A tyrosine sits on a helix of our target, with a strand on one side of it and further helices on the other. The target is the flagellar biosynthesis protein FlhA from Gammaproteobacteria, and our binder is a nanobody. Every structure and binding effect here is inferred by computation, and none has been measured.

Here is the target: MPVITLIPELEQILHQTMQASGGESAGIEPGLAERLQTSLSQATQEQELKGEPAVLLTSGVLRSTLAKFVKNTIPSLRVLSYQEIPDEKQIRIVQAVGN

And here is the starting nanobody: QVQLVESGGGLVQAGGSLRLSCAASRSDISGLSVGWYRQAPGKQRELVADILKSGATLYADSVKGRFTIARDNAKNTAYLQMNSLKPEDTAVYYCNAIDKERGSHQLWGQGTQVTVSS

In silico complex, binder last:
Amino acid sequence: MPVITLIPELEQILHQTMQASGGESAGIEPGLAERLQTSLSQATQEQELKGEPAVLLTSGVLRSTLAKFVKNTIPSLRVLSYQEIPDEKQIRIVQAVGN
Amino acid sequence: QVQLVESGGGLVQAGGSLRLSCAASRSDISGLSVGWYRQAPGKQRELVADILKSGATLYADSVKGRFTIARDNAKNTAYLQMNSLKPEDTAVYYCNAIDKERGSHQLWGQGTQVTVSS
């Protein structure tokens, strides 16, 4: 299964943002939100050009926030948490976003 | 002090094999995801392989089919078997452990050098 991930440093920034906002959506700094949306949109488009599914794999605490973040702007990008991956499944990382 | 210790690196000819080990001495990593990252000179650190606490495995495209990640929770250790090594696999390899669901309890090793000569 091909997946897009966030680099660990970006996931950590987002974790801190979620803790500061009381655990829900919206507190992402606007400049970061713009870069994140651009990077995820580009990664999604690259998967579509290959004829492969676009799946963002992220932490459980970020899953719903990121799904809402992309719902209207990148509707073809599915968001899953690591916990939703079946036991012993092999995953292929096609891109890590956040550079 | 040092949270994770990598071993098993070294110099090897192209087509050869190495097995990296990642041992934790102070923290139980059985509830964590354990992964290997690599960084070549002048390049950014990239994820190579990861094993989740559930046993699911993740591999970078560049190493899938050649590298195998495994864990032994009784020994508090993870392994990266690297077969069919190429010169482009030359890098410092770092072990990482983290609670991926919460983004917490992150541990890093100091790195071990892998050099693949042609």

Numbering runs sequentially along each chain, without an antibody scheme. That tyrosine is the target's Tyr82, and the binder's Leu52, Lys100 and Glu101 gather around it. The binder's CDR2 pairs backbone to backbone with the target strand carrying Ile91 and Ile93. Each step mutates the best design so far, which we call the parent sequence.

We begin in CDR3. Carrying E101W, the binder is predicted to attach less firmly. Glutamate hydrogen-bonds to the backbone of the target's Gly60, Tyr82 and Gln83. Tryptophan keeps the main-chain pairing with target Gly60 and Val61, but gives up those other bonds and the packing against Tyr82. A carboxylate can accept hydrogen bonds from backbone amides, and an indole is probably a poor substitute. Glu101 stays.

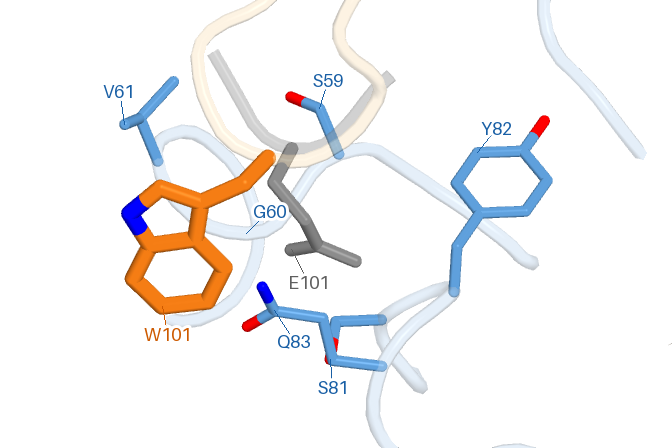
E101W, with the old side chain in gray, the new one in orange, and target residues including Gly60, Tyr82 and Gln83 in blue. In every panel, a dashed line is a polar contact in that particular model; the description keeps to bonds found in a majority of the models.

Now to CDR2, where the computed outcome of T57F is an improvement. Both residues make backbone bonds with the target's Lys89 and Ile91, but phenylalanine also lies against Glu88 and Gln90, plausibly covering the carbon portions of those polar side chains. Nearby, binder Ser54 and Ala56 pick up target Ile85, and binder Gly55 bonds with Glu88. Phe57 joins the parent sequence.

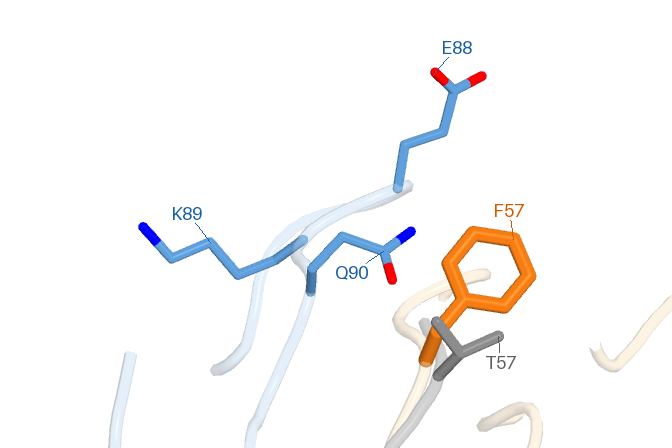
T57F beside the target's Glu88, Lys89 and Gln90.

So, K100R, G103L, S104E and H105G together, versus the parent sequence: the variant is predicted to bind tighter. In CDR3, Gly103 only grazed the target's His15, whereas leucine nestles among Glu11, His15, Ser59, Val61 and Leu62. Arg100 still leans on target Tyr82 and adds a backbone hydrogen bond to Ser59. Binder positions 104 and 105 make no lasting contact before or after. Filling a partly hydrophobic patch is an attractive explanation, though no mutation is isolated here. All four go forward.

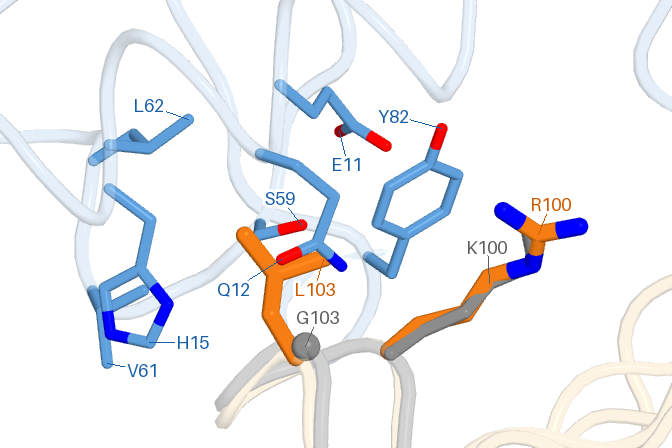
G103L and K100R with the target's Glu11, His15, Ser59, Val61, Leu62 and Tyr82.

The L58N variant brings no real gain or loss in predicted binding. In CDR2, Leu58 rests on the target's Tyr82, Ile91 and Ile93. Asparagine touches Arg92 instead, and the nanobody sits differently, so the tie does not show that a polar group suits leucine's hydrophobic spot. We keep Leu58.

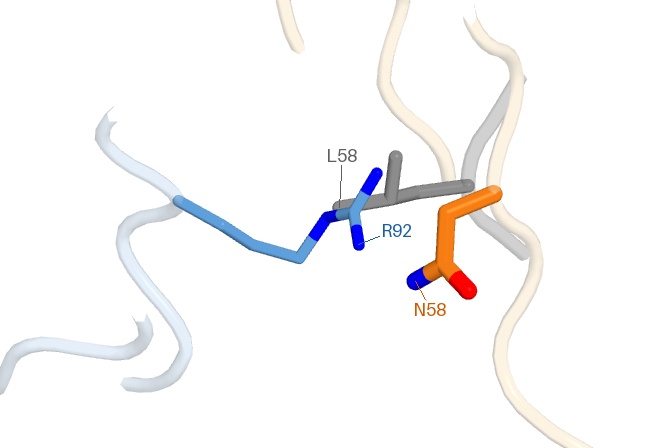
L58N near target Arg92, with the old binder laid onto the new pose.

With L58Y at the same position, the binder is expected to hold on far less firmly. Again it shifts, and tyrosine meets the target's Val61 in place of Tyr82 and the two isoleucines. The ring may be too bulky for the space leucine occupies, and we leave it behind.

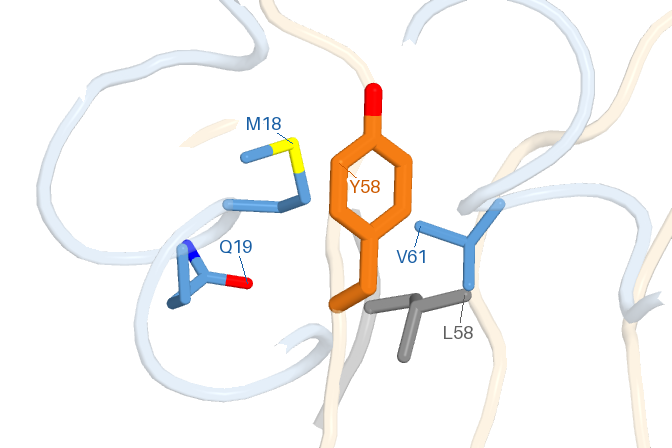
L58Y with target Met18, Gln19 and Val61, the old binder overlaid on the new pose.

The next step combines G55R, L58V, Y59R and I98S, and the modelled outcome is a large loss. Arg55 touches the target's Glu88 but lacks glycine's backbone bond to it. Val58 reaches target Ile91 and Ile93 but no longer Tyr82. Arg59 preserves the strand pairing, while Ser98, in CDR3, loses a faint touch on target Gln12. The binder's Ser54 and Ala56 also release Ile85, and its Lys64 comes close to the like charge of target Arg92. Poorer packing and repulsion could both contribute, and the parent sequence stands.

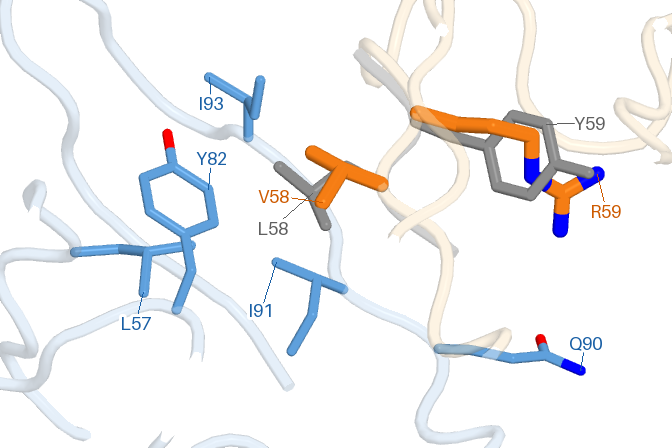
L58V and Y59R among the target's Leu57, Tyr82, Gln90, Ile91 and Ile93.

Now E101G versus the parent sequence: the variant is predicted to bind much more weakly. Glutamate engages the target's Gly60, Val61, Ser81, Tyr82 and Gln83, while glycine retains only the backbone bond with Val61. Bonds from CDR2 to target Ile85 and Glu88 disappear too. Taken with the tryptophan result, this suggests that the glutamate side chain anchors CDR3, so it stays.

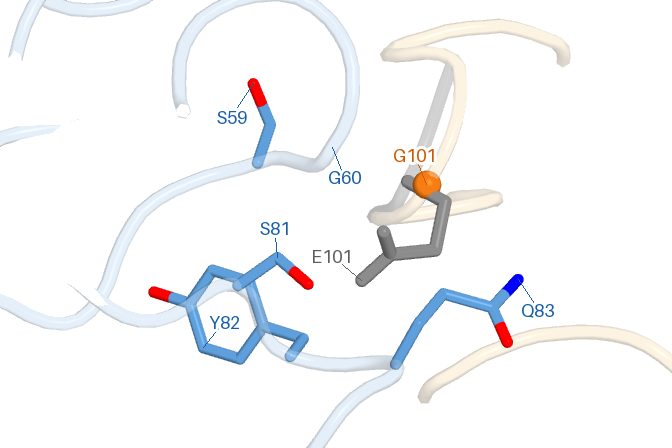
E101G facing target Ser59, Gly60, Ser81, Tyr82 and Gln83.

The R100L variant is one to drop, with far worse computed binding. Arginine lies against the target's Tyr82 and makes a backbone bond to Ser59. With leucine, the nanobody cannot be placed reliably, so we have no new contacts to read. Perhaps a short, branched hydrocarbon cannot replace a long, positively charged side chain beside that aromatic ring.

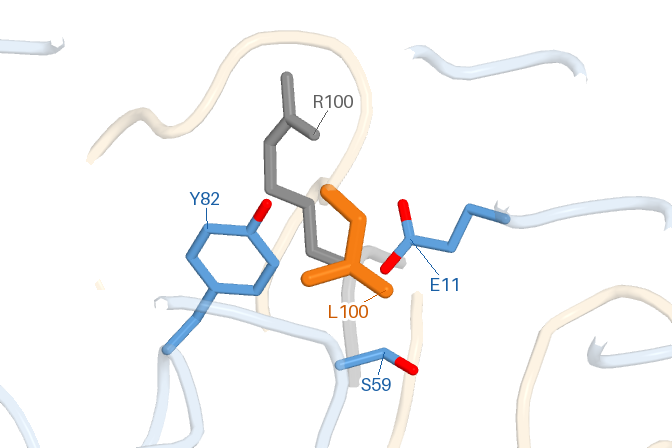
R100L with the target's Glu11, Ser59 and Tyr82.

Carrying F57M, the binder is predicted to attach about as firmly as before. Methionine keeps the backbone bonds with target Lys89 and Ile91 and still covers Gln90. CDR2 loses contacts with target Ile85 and Glu88, while binder Ser54 meets Asp87 and binder Lys64 bonds to Gln90. What phenylalanine and methionine share, and threonine lacked, is packing on Gln90, so nonpolar reach may matter more than aromaticity. Phe57 remains.

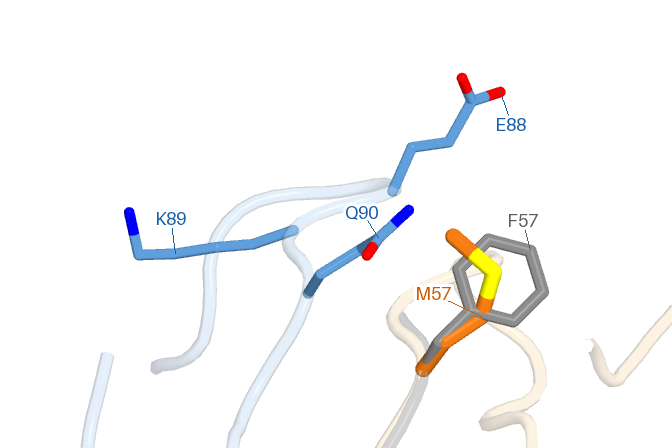
F57M alongside target Glu88, Lys89 and Gln90.

For S54H, A56L, R100K and R102Y together, the predicted result is a steep loss. In the parent sequence, Ser54 bonds to the backbone of target Ile85, Ala56 fits against Ile85 and Lys89, Arg100 rests on Tyr82, and Arg102 brushes His15 and Val61. The variant has no dependable arrangement on the target. Lysine served at position 100 earlier, so crowding in CDR2 is a reasonable but unproven suspicion. None is kept.

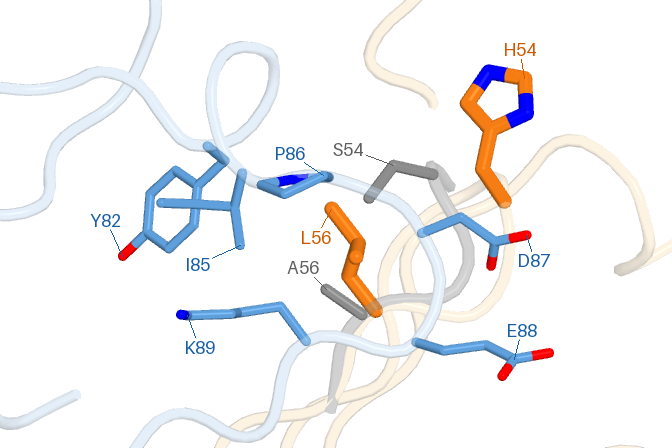
A56L and S54H near target Ile85, Asp87 and Lys89, with the variant laid onto the earlier pose.

So, S54Y, L58I, Y59H and L103F against the parent sequence: much weaker binding is predicted. Ile58 keeps leucine's partners, and His59 keeps the strand pairing while adding contacts with target Ile91 and Arg92. But Tyr54 loses the bond to target Ile85, and Phe103 lies on the target's Glu11, Gln12 and His15, leaving Ser59, Val61 and Leu62. Binder Glu101 also loses part of its network. The ring at 103 may fit less well than leucine, although the blame could be shared. We discard the set.

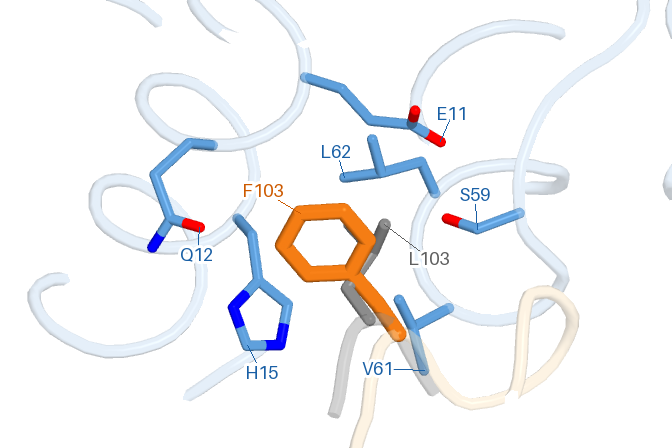
L103F amid the target's Glu11, Gln12, His15, Ser59, Val61 and Leu62.

The variant with L52Y, G55D, L58F and R102K is dropped, since it is modelled to bind far worse. No trustworthy complex emerges. Previously, both leucines touched the target's Tyr82, Gly55 bonded with Glu88, and Arg102 was peripheral. Two added rings might overcrowd Tyr82, but there are no contacts to confirm it.

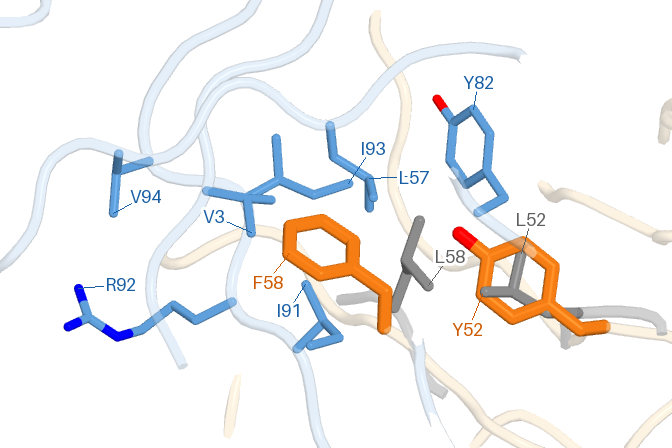
L58F and L52Y around target Tyr82, Ile91 and Ile93, with the variant superimposed on the earlier pose.

With L52V, R100N, R102K and L103F, the binder is expected to attach much less firmly. This step alters two of Tyr82's partners, the lightly engaged Arg102, and the leucine that reaches target Val61 and Leu62. The variant's position is too uncertain for us to separate their effects, and the parent sequence is unchanged.

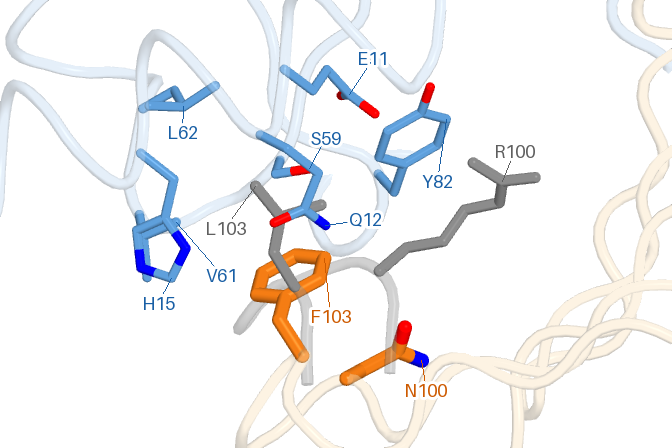
L103F and R100N with target His15, Val61, Leu62 and Tyr82, the variant placed on the earlier pose.

The computed outcome of L52W, A56R, R100Y and R102M is a large loss. Leu52 and Arg100 flanked the target's Tyr82, Ala56 sat against Ile85 and Lys89, and Arg102 hardly reached the surface. Much larger residues at 52 and 56 could obstruct CDR2, but without a credible binding arrangement that remains a guess. Nothing carries forward.

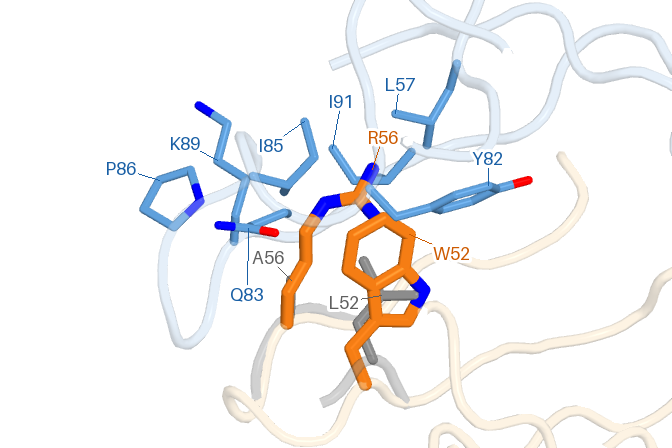
A56R and L52W near target Tyr82, Ile85 and Lys89, with the variant overlaid on the earlier pose.

Take L52G alone versus the parent sequence: the variant is predicted to bind far more weakly. Leucine touches the target's Tyr82, and glycine makes no stable contact. Binder Leu58 gains target Leu57, but Ser54 and Ala56 let go of target Ile85, and Ala56 of Lys89 too. Leu52 seems both to cover the tyrosine and to support its own loop, and we retain it.

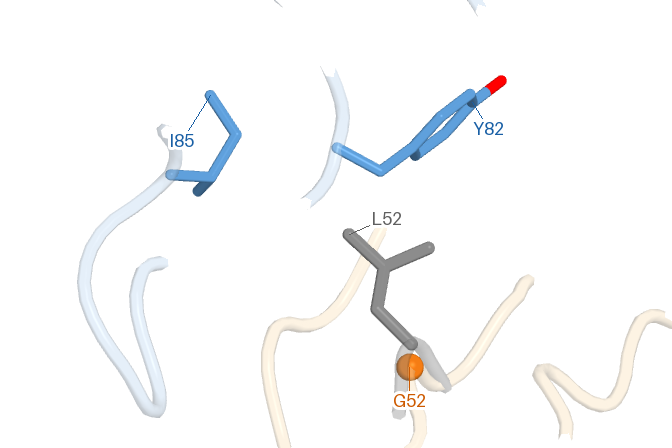
L52G beside the target's Tyr82 and Ile85.

The R100N variant is set aside, with much poorer predicted binding. Where arginine met the target's Ser59 and Tyr82, asparagine leaves us without a convincing placement of the nanobody. A shorter polar residue thus fares like leucine, which suggests that length, positive charge or both matter here.

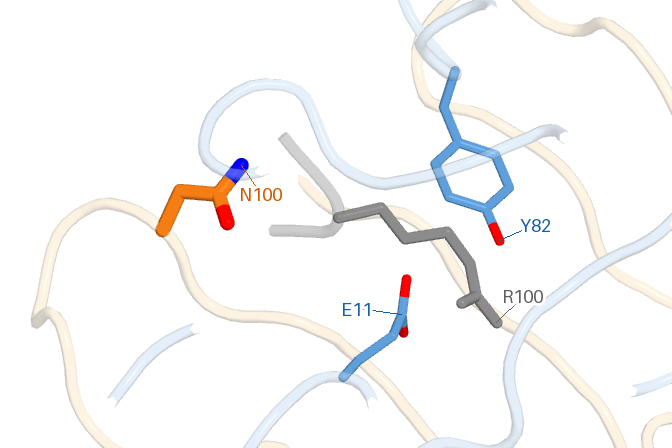
R100N with target Glu11 and Tyr82, the variant laid onto the earlier pose.

Our best design therefore carries T57F, K100R, G103L, S104E and H105G. It is predicted to bind far better than the starting nanobody, and its interface is modelled with confidence.

Here is its sequence: QVQLVESGGGLVQAGGSLRLSCAASRSDISGLSVGWYRQAPGKQRELVADILKSGAFLYADSVKGRFTIARDNAKNTAYLQMNSLKPEDTAVYYCNAIDRERLEGQLWGQGTQVTVSS

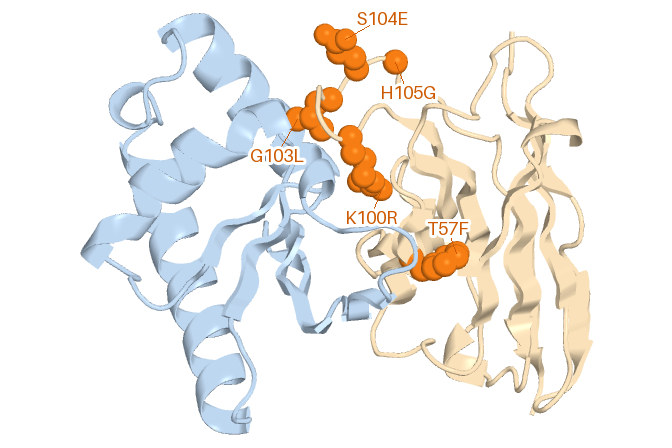
The whole final complex, with the target in pale blue, the binder in pale orange and the side chains that differ from the start as orange spheres.

What does this target want? The predictions favor a binder that pairs its CDR2 backbone with the target from Glu88 to Ile93, with a sizeable nonpolar residue at 57, phenylalanine or methionine, over target Gln90. The framework adds contacts that these steps never test: binder Tyr37 on Pro8, Gln44 on Asn99, Leu47 on Ile93, and Asp61 in a salt bridge with Arg92.

Around the target's Tyr82, they favor leucines at binder positions 52 and 58, a long, positively charged residue at 100, and glutamate at 101 to bond with the target's backbone. Leucine at 103 appears to suit the patch by target Val61 and Leu62, though it is only ever changed in company.

They disfavor glycine at 52 or 101, tryptophan at 101, tyrosine at 58, and leucine or asparagine at 100. More tentatively, since the evidence comes from combined mutations, they favor keeping binder positions 54 to 56 small, where CDR2 runs close against the target's loop.